Interviewer: The target is ATP synthase subunit delta from a Dehalococcoidia bacterium.

Target sequence: MISTISARRYAQAIFQIAEENKNLDEWEKELRKLAEITKDREVLDLIDHPKVPFNLKADLIKEKLGTSNELILNLCYLLILKGRLKNADQIADEYGDLLDSLRGIKHAIVTTAVPINDAEKSKITSQLEKIAGKKVTVKLQVNPNIIGGMVARIEDTLIDGSVRNRLDLLRRNLVEASK

Starting minibinder: NKEAEEAIYFLLEAIKTASPEEAEKWMTMVFDNLMDYVDEDDDDDGVDLAKLAIKAYSIFKKAIEKKKKQ

Computed backbone of the complex, before any changes:
């Protein structure tokens, strides 16, 4: 497992390459595809197997990914070499964050006491977008220790659904609406 | 990073004279070390090193494959 700092560095390098080559969307698509491929237990077991030759690992990933983009494949080969292909989802997430930042999309973290479903996530996203006045990408976290419903943070702004924080939420809504 | 640049230069020279097996071993060592600097360095050098590694990888891979044909 690589640190968040390391995953961000891979993503930053990839982002610069993608900007230079004007294929930001191609890189996002292929990184997400790589992340999905590495969720397959059989694929991950083979990639992590110390007795499987590098060439077999590389050929498998090349076939599964299906791209002819040499630089995307080079990333894959370097990740296989270093034993970090399993962290492709972290790299894809960090790359997506850089794309969102370029496009003015705000990031929100929503912490709830229990897991919530996709429909609930969509409702929360819509409410946060109304508060922020911009598109919002929501990441969910579960912390059973929080007291009350949920806590949301849009970048540096805390939104708490507890009774004690209702006044702060209302005040922020009035400020955002006056703009 | 001066150490990463020296490692890449060493690899360029080593590939000229090494057997295909030795060149592949050196390439693995160089790129593994390069990726260690990407993981550990806290400044913009780590991003530049990752970018270098991604762009340069195929150049060295192709050079070694050419040696195998000799």
């Amino acid at each position: 497992m690589i640190s968040t700092i390391s995953a961000r560095r891979y993503a930053q390098a990839i982002f610069q390459i993608a900007e230079e080559n004007k294929n930001l969307d191609e890189w996002e698509k292929e990184l997400r595809k790589l992340a999905e491929i590495t969720k397959d237990r059989e694929v991950l077991d083979l990639i992590d197997h110390p007795k499987v030759p590098f060439n077999l690992k590389a050929d498998l990933i090349k076939e599964k990914l299906g791209t002819s983009n040499e630089l995307i494949l080079n990333l894959c080969y370097l990740l296989i070499l270093k034993g970090r292909l399993k962290n492709a989802d972290q790299i894809a997430d960090e790359y997506g964050d850089l794309l969102d930042s370029l496009r003015g999309i705000k990031h929100a973290i929503v912490t709830t006491a229990v897991p919530i479903n996709d429909a609930e996530k969509s409702k929360i996203t819509s409410q946060l977008e109304k508060i922020a006045g911009k598109k919002v990408t929501v990441k969910l976290q579960v912390n059973p220790n929080i007291i009350g419903g949920m806590v949301a943070r849009i970048e540096d702004t805390l939104i708490d659904g507890s009774v004690r924080n209702r006044l702060d939420l209302l005040r922020r809504n009035l400020v955002e609406a006056s703009k | 990073n001066k150490e990463a640049e020296e490692a890449i230069y060493f690899l360029l020279e080593a590939i000229k004279t090494a057997s295909p097996e030795e060149a592949e071993k050196w390439m693995t060592m160089v790129f593994d070390n390069l990726m260690d600097y990407v993981d550990e360095d806290d400044d913009d050098d780590g991003v530049d090193l990752a970018k270098l590694a991604i762009k340069a990888y195929s150049i060295f891979k192709k050079a070694i494959e050419k040696k195998k044909k000799q």

Designer: All structures and binding effects here are computed rather than measured, and they may be mistaken.

Interviewer: The first mutant is D39Y. The binder's D39 hydrogen-bonds to target Y10 and forms a salt bridge with target R84. What happens?

Designer: Computed binding goes down sharply. Tyrosine reaches target I2 and makes a backbone hydrogen bond to R9, but both original links vanish. An acid probably suits the positive R84 better than a neutral ring does.

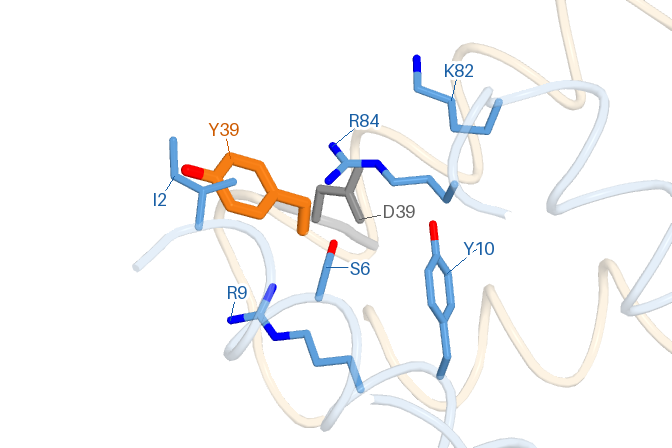
D39Y near target I2, R9, Y10 and R84, with the old side chain gray, the new one orange and target residues blue. These views use one predicted model apiece and draw its polar contacts as dashes; some don't hold up in repeat predictions, and the text doesn't count them.

Interviewer: What about Y37V+Y57A+S58D? The binder's Y37 has no lasting contact, Y57 lies against target N74, Y77 and L78, and S58 hydrogen-bonds to target E70.

Designer: It ranks far worse, and the binder cannot be placed reliably. Removing the ring at 57 or putting an acid beside target E70 could each be responsible, though the substitutions can't be separated.

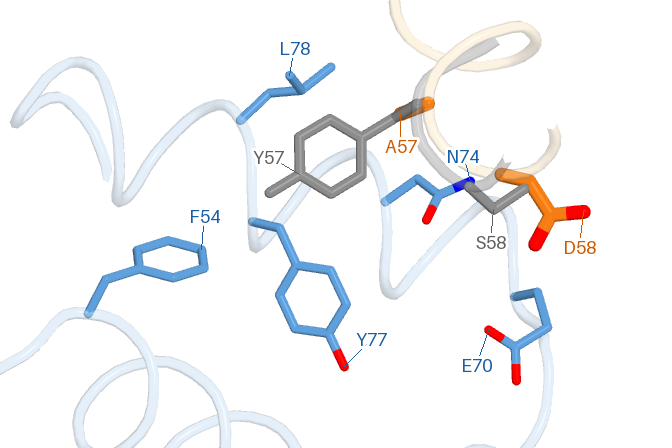
Y57A+S58D with target E70, N74, Y77 and L78.

Interviewer: Next is F31L+K51E+K61I. The binder's F31 touches target L78, K51 engages target Q16, I17 and E20, and K61 has no regular partner.

Designer: The modelled interaction gets weaker. L31 still meets target L78 and I61 stays uninvolved. E51 keeps Q16 and I17, but trades the salt bridge with E20 for likely repulsion. The binder's K55 and K62 also lose contacts, so the charge reversal is only a suspect.

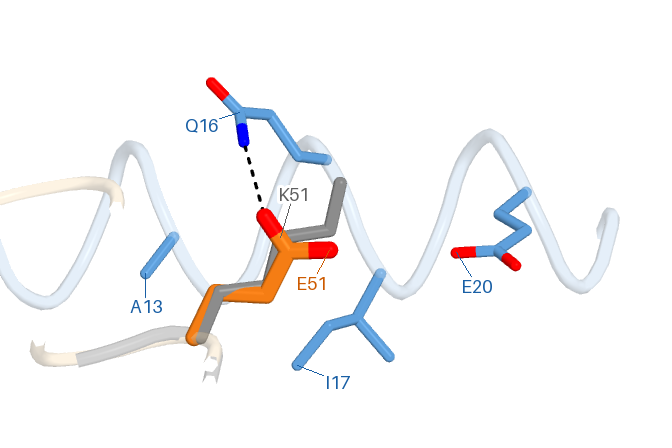
K51E with target Q16, I17 and E20.

Interviewer: And D36N, where the binder's aspartate pairs with target K82?

Designer: That is predicted to be harmless, though no gain, so the starting design remains the current lead. Asparagine hydrogen-bonds to the same lysine, which suggests a neutral polar partner is enough here.

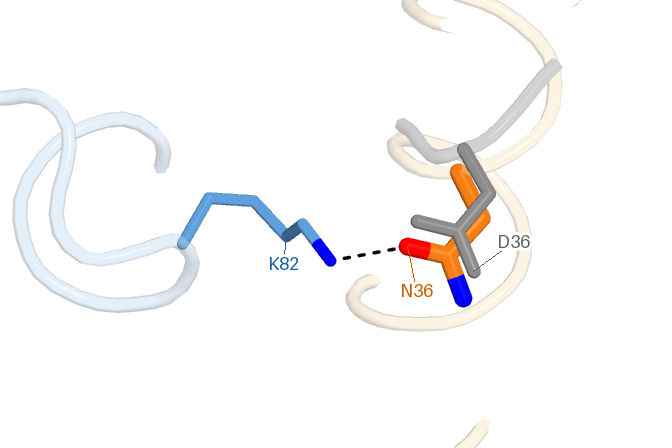
D36N with target K82.

Interviewer: Y57H+K62E changes the binder's ring beside target N74, Y77 and L78, and the lysine that pairs with target E70. How does it fare?

Designer: It is predicted to diminish binding greatly. Histidine keeps the same neighbours, but is smaller and more polar. E62 puts negative charge near target E70, and the binder's S58 loses hold of that residue. Poorer packing and repulsion may both contribute.

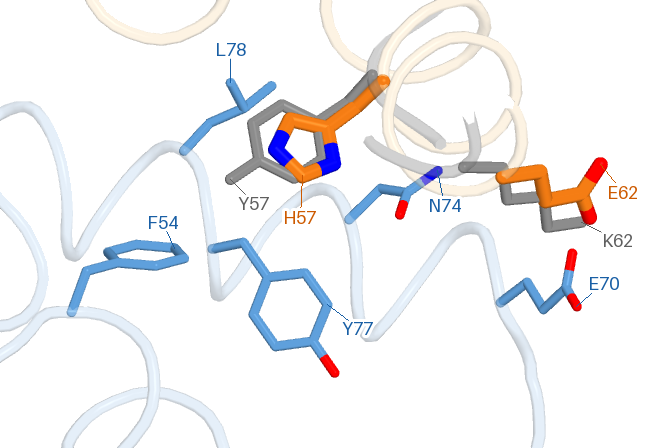
Y57H+K62E with target E70, N74, Y77 and L78.

Interviewer: Now V38T+V47A. The binder's V38 touches target Y10 and makes a backbone hydrogen bond to R9, while V47 sits against target R9, Q12 and A13.

Designer: The pair ranks much worse. T38 keeps the backbone bond but loses target Y10, and A47 hardly reaches its neighbours. Both substitutions remove nonpolar surface, which probably loosens the fit along this target helix.

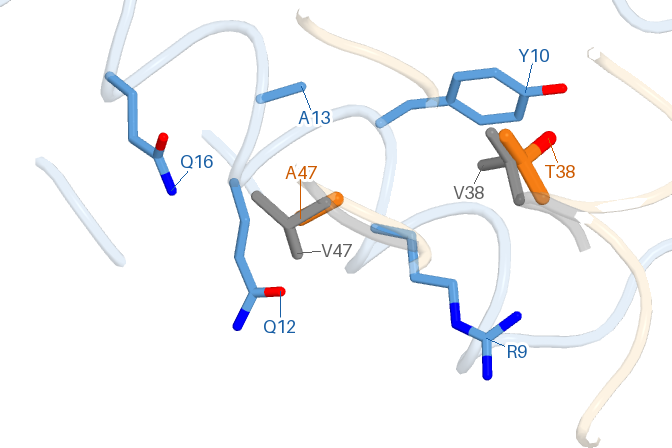
V38T+V47A with target R9, Y10, Q12 and A13.

Interviewer: What does K55F+K62R do? The binder's K55 touches target I17 and pairs with E20, and K62 pairs with target E70.

Designer: Computed binding holds about level, and the substitutions aren't kept. F55 lies against target I17 and L71, while R62 finds no stable partner. The binder's E40 and K51 gain contacts with target R9 and A13, respectively. These additions may offset the lost salt bridges, neither of which looks indispensable.

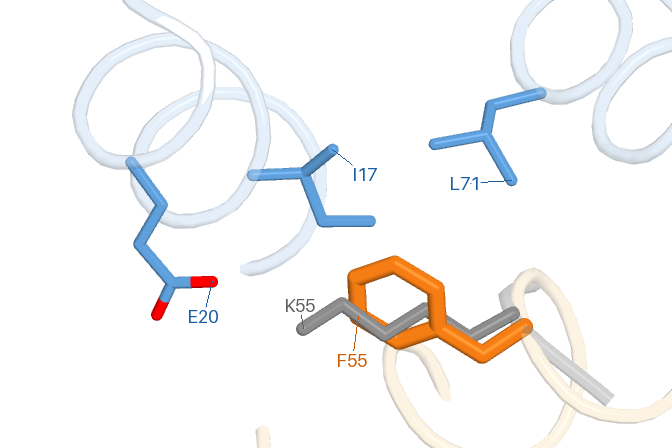
K55F with target I17, E20 and L71.

Interviewer: Then comes V38I+A50Q. The binder's V38 meets target R9 and Y10, and A50 just grazes target A13.

Designer: The modelled interaction becomes much weaker. I38 keeps the backbone bond to target R9 but loses Y10. Q50 reaches Y10 and A13, while the hydrogen bonds from binder D39 to target Y10 and binder S58 to target E70 disappear. A polar amide may be awkward to bury there, or isoleucine may fit poorly.

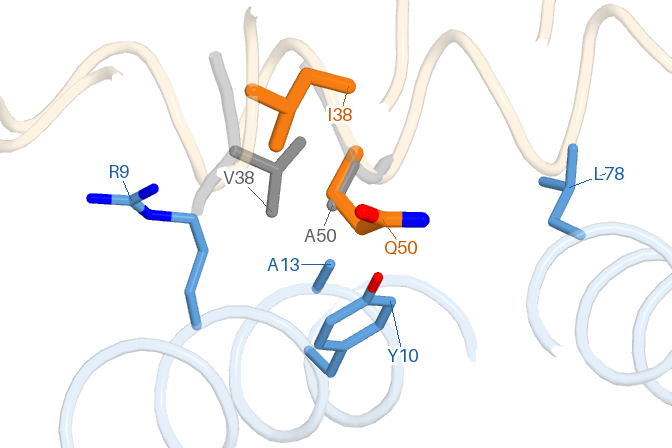
V38I+A50Q with target R9, Y10 and A13.

Interviewer: How about M35D? The binder's methionine nestles among target Y10, L78 and K82.

Designer: It is predicted to be very harmful. Aspartate gains a hydrogen bond to target Y10 and a salt bridge with R84, but abandons L78. Contacts shift elsewhere too, with the binder's D36 losing target K82 and its I54 losing L71. New polar bonds apparently can't replace a long hydrophobic side chain in this spot.

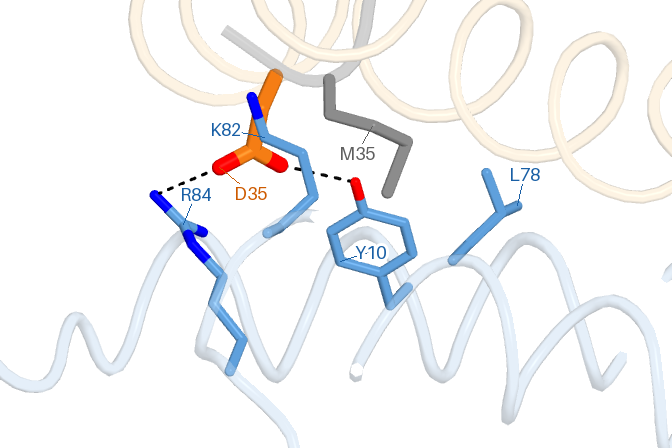
M35D with target Y10, L78, K82 and R84.

Interviewer: In Y37L+I54V, the binder's Y37 is largely clear of the target, while I54 rests on target I17, L71 and L75 and makes a backbone hydrogen bond to N74.

Designer: This mutant ranks worse. L37 stays clear and V54 keeps the same partners, so the contacts don't explain it. The shorter valine may fill the hydrophobic patch less fully.

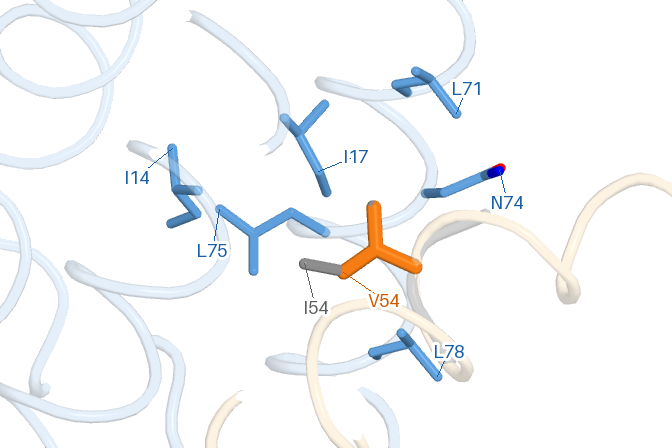
I54V with target I17, L71, N74 and L75.

Interviewer: And D32T+M35R? The binder's D32 pairs with target K82, and M35 touches target Y10, L78 and K82.

Designer: Computed binding drops steeply, and no trustworthy arrangement of the complex emerges. Arginine would bring positive charge near target K82 and R84 just as an acid is removed. Together with M35D, this suggests position 35 tolerates charge poorly, though D32T may share the blame.

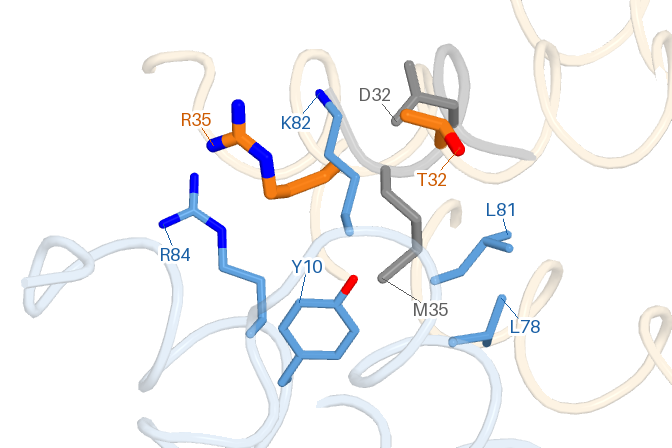
D32T+M35R with target Y10, L78, K82 and R84.

Interviewer: What of A50L, at the binder alanine that only brushes target A13?

Designer: It is predicted to boost binding and becomes the current lead. Leucine settles against target Y10 and A13. The binder's K51 also gains target A13, while its K55 loses I17. Leucine probably fills space that alanine leaves empty. Glutamine reaches the same residues, so nonpolar character may matter, although that mutant also carries V38I.

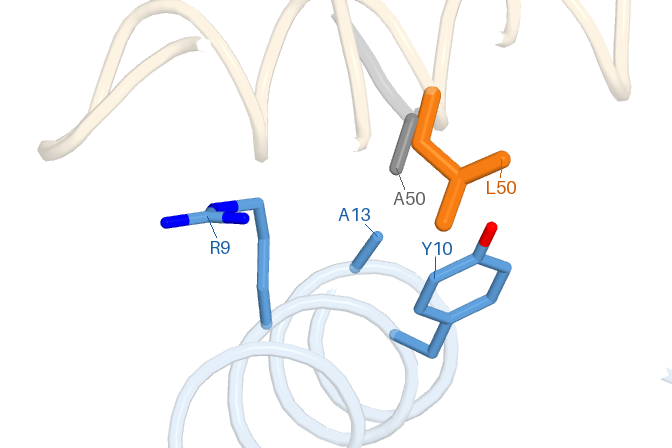
A50L with target R9, Y10 and A13.

Interviewer: On that background, take D42N+Y57H. The binder's D42 now scarcely meets target R9, and Y57 still lies against target N74, Y77 and L78.

Designer: The mutant ranks far below the current lead. N42 remains marginal and H57 keeps its neighbours, but the binder's S58 loses its hydrogen bond to target E70. Every mutant replacing Y57 fares badly, which points to a preference for tyrosine, though none changes it alone.

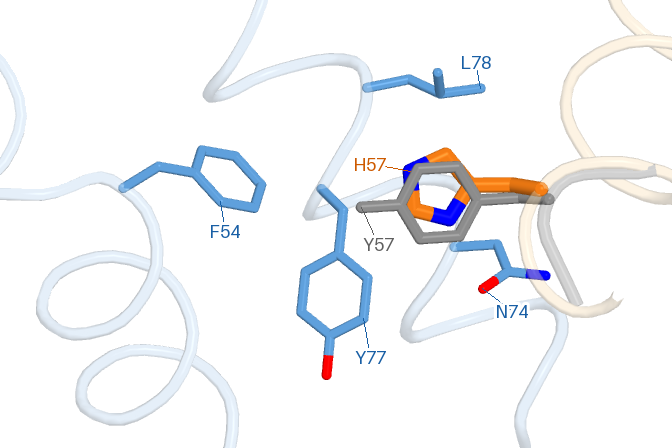
Y57H with target N74, Y77 and L78.

Interviewer: Next, T28L+D41L. The binder's T28 has only faint contact with target L81, and its loop residue D41 makes a backbone hydrogen bond to target R9.

Designer: The modelled interaction gets stronger, making this the current lead. L28 lies against target F54 and L81, and L41 keeps the backbone bond, which needs no particular side chain. The binder's V38 and D39 lose contacts with target Y10. Extra hydrophobic burial at 28 is the likelier explanation, but it isn't isolated.

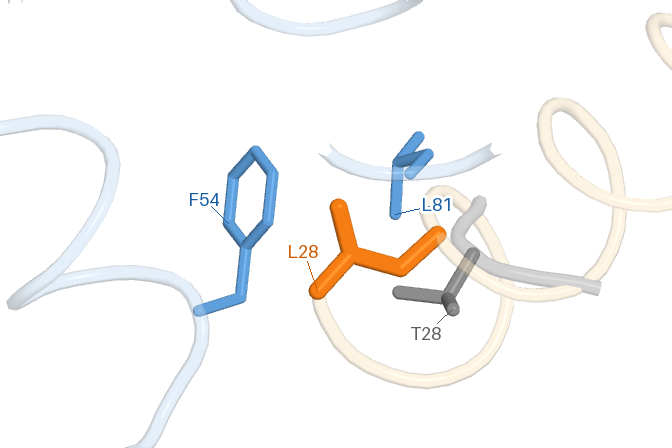
T28L with target F54 and L81.

Interviewer: What follows from L28D+I54F? The binder's L28 touches target F54 and L81, and its I54 meets target I17, L71, N74 and L75.

Designer: Computed binding falls a long way. D28 keeps target L81 but loses F54, bringing charge to a greasy patch. The binder's new phenylalanine gains target I14 and L78 but loses L71, and its V47 slips off target R9. The ring may be too bulky, or the aspartate may account for the drop.

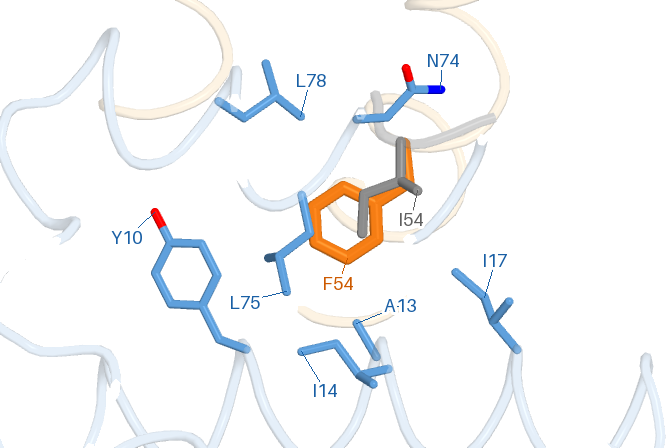
I54F with target I14, I17, N74, L75 and L78.

Interviewer: Consider D32L+D39E+K62L. The binder's D32 now only skims target L81 and K82. D39 pairs with target K82 and R84 and makes a backbone hydrogen bond to R9, while K62 pairs with target E70.

Designer: The combination is predicted to be helpful and is kept. L32 rests against target L81 and K82. E39 retains R9 and the R84 salt bridge, hydrogen-bonds to Y10, and lies along Y10 and K82, though the K82 salt bridge goes. L62 has no lasting contact. Added nonpolar contact and a longer acid plausibly help, but neither can be credited alone.

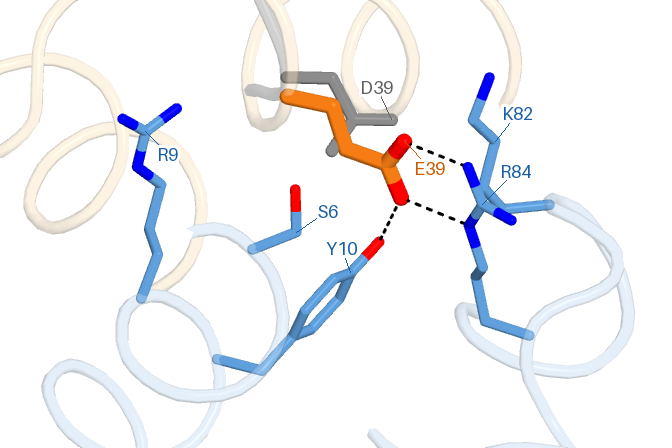
D39E with target R9, Y10, K82 and R84.

Interviewer: Which design comes out best overall?

Designer: That last one, carrying T28L+D32L+D39E+D41L+A50L+K62L. It ranks far better than the start, and its interface is predicted with confidence.

Final sequence: NKEAEEAIYFLLEAIKTASPEEAEKWMLMVFLNLMDYVEELDDDDGVDLLKLAIKAYSIFKLAIEKKKKQ

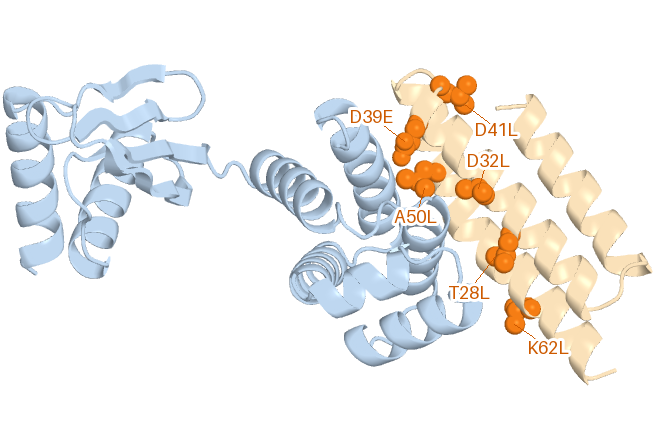
The final complex, with the target pale blue, the binder pale orange and side chains that differ from the start as orange spheres.

Interviewer: So what does this target want from a binder?

Designer: The predictions favor a hydrophobic core spread across the binder's second and third helices. On the second, L28, F31, L32 and M35 cover target Y10, F54, L78, L81 and K82. On the third, V47 and L50 lie around target A13, I54 fits against I17, L71 and L75, and Y57 covers N74, Y77 and L78. Of these, only positions 35 and 50 are tested singly.

Around that core, they favor an acid at binder position 39 facing target R84, an acid or amide at 36 facing K82, and probably lysine at 51 facing E20. The binder's backbone around 38 to 41 holds target R9, while the salt bridge from binder position 62 appears dispensable.

They disfavor charge at binder positions 28 and 35, acids facing target E20 or E70, smaller side chains at 47 and 57, and replacing valine at 38 or isoleucine at 54, though most of those warnings rest on combined substitutions.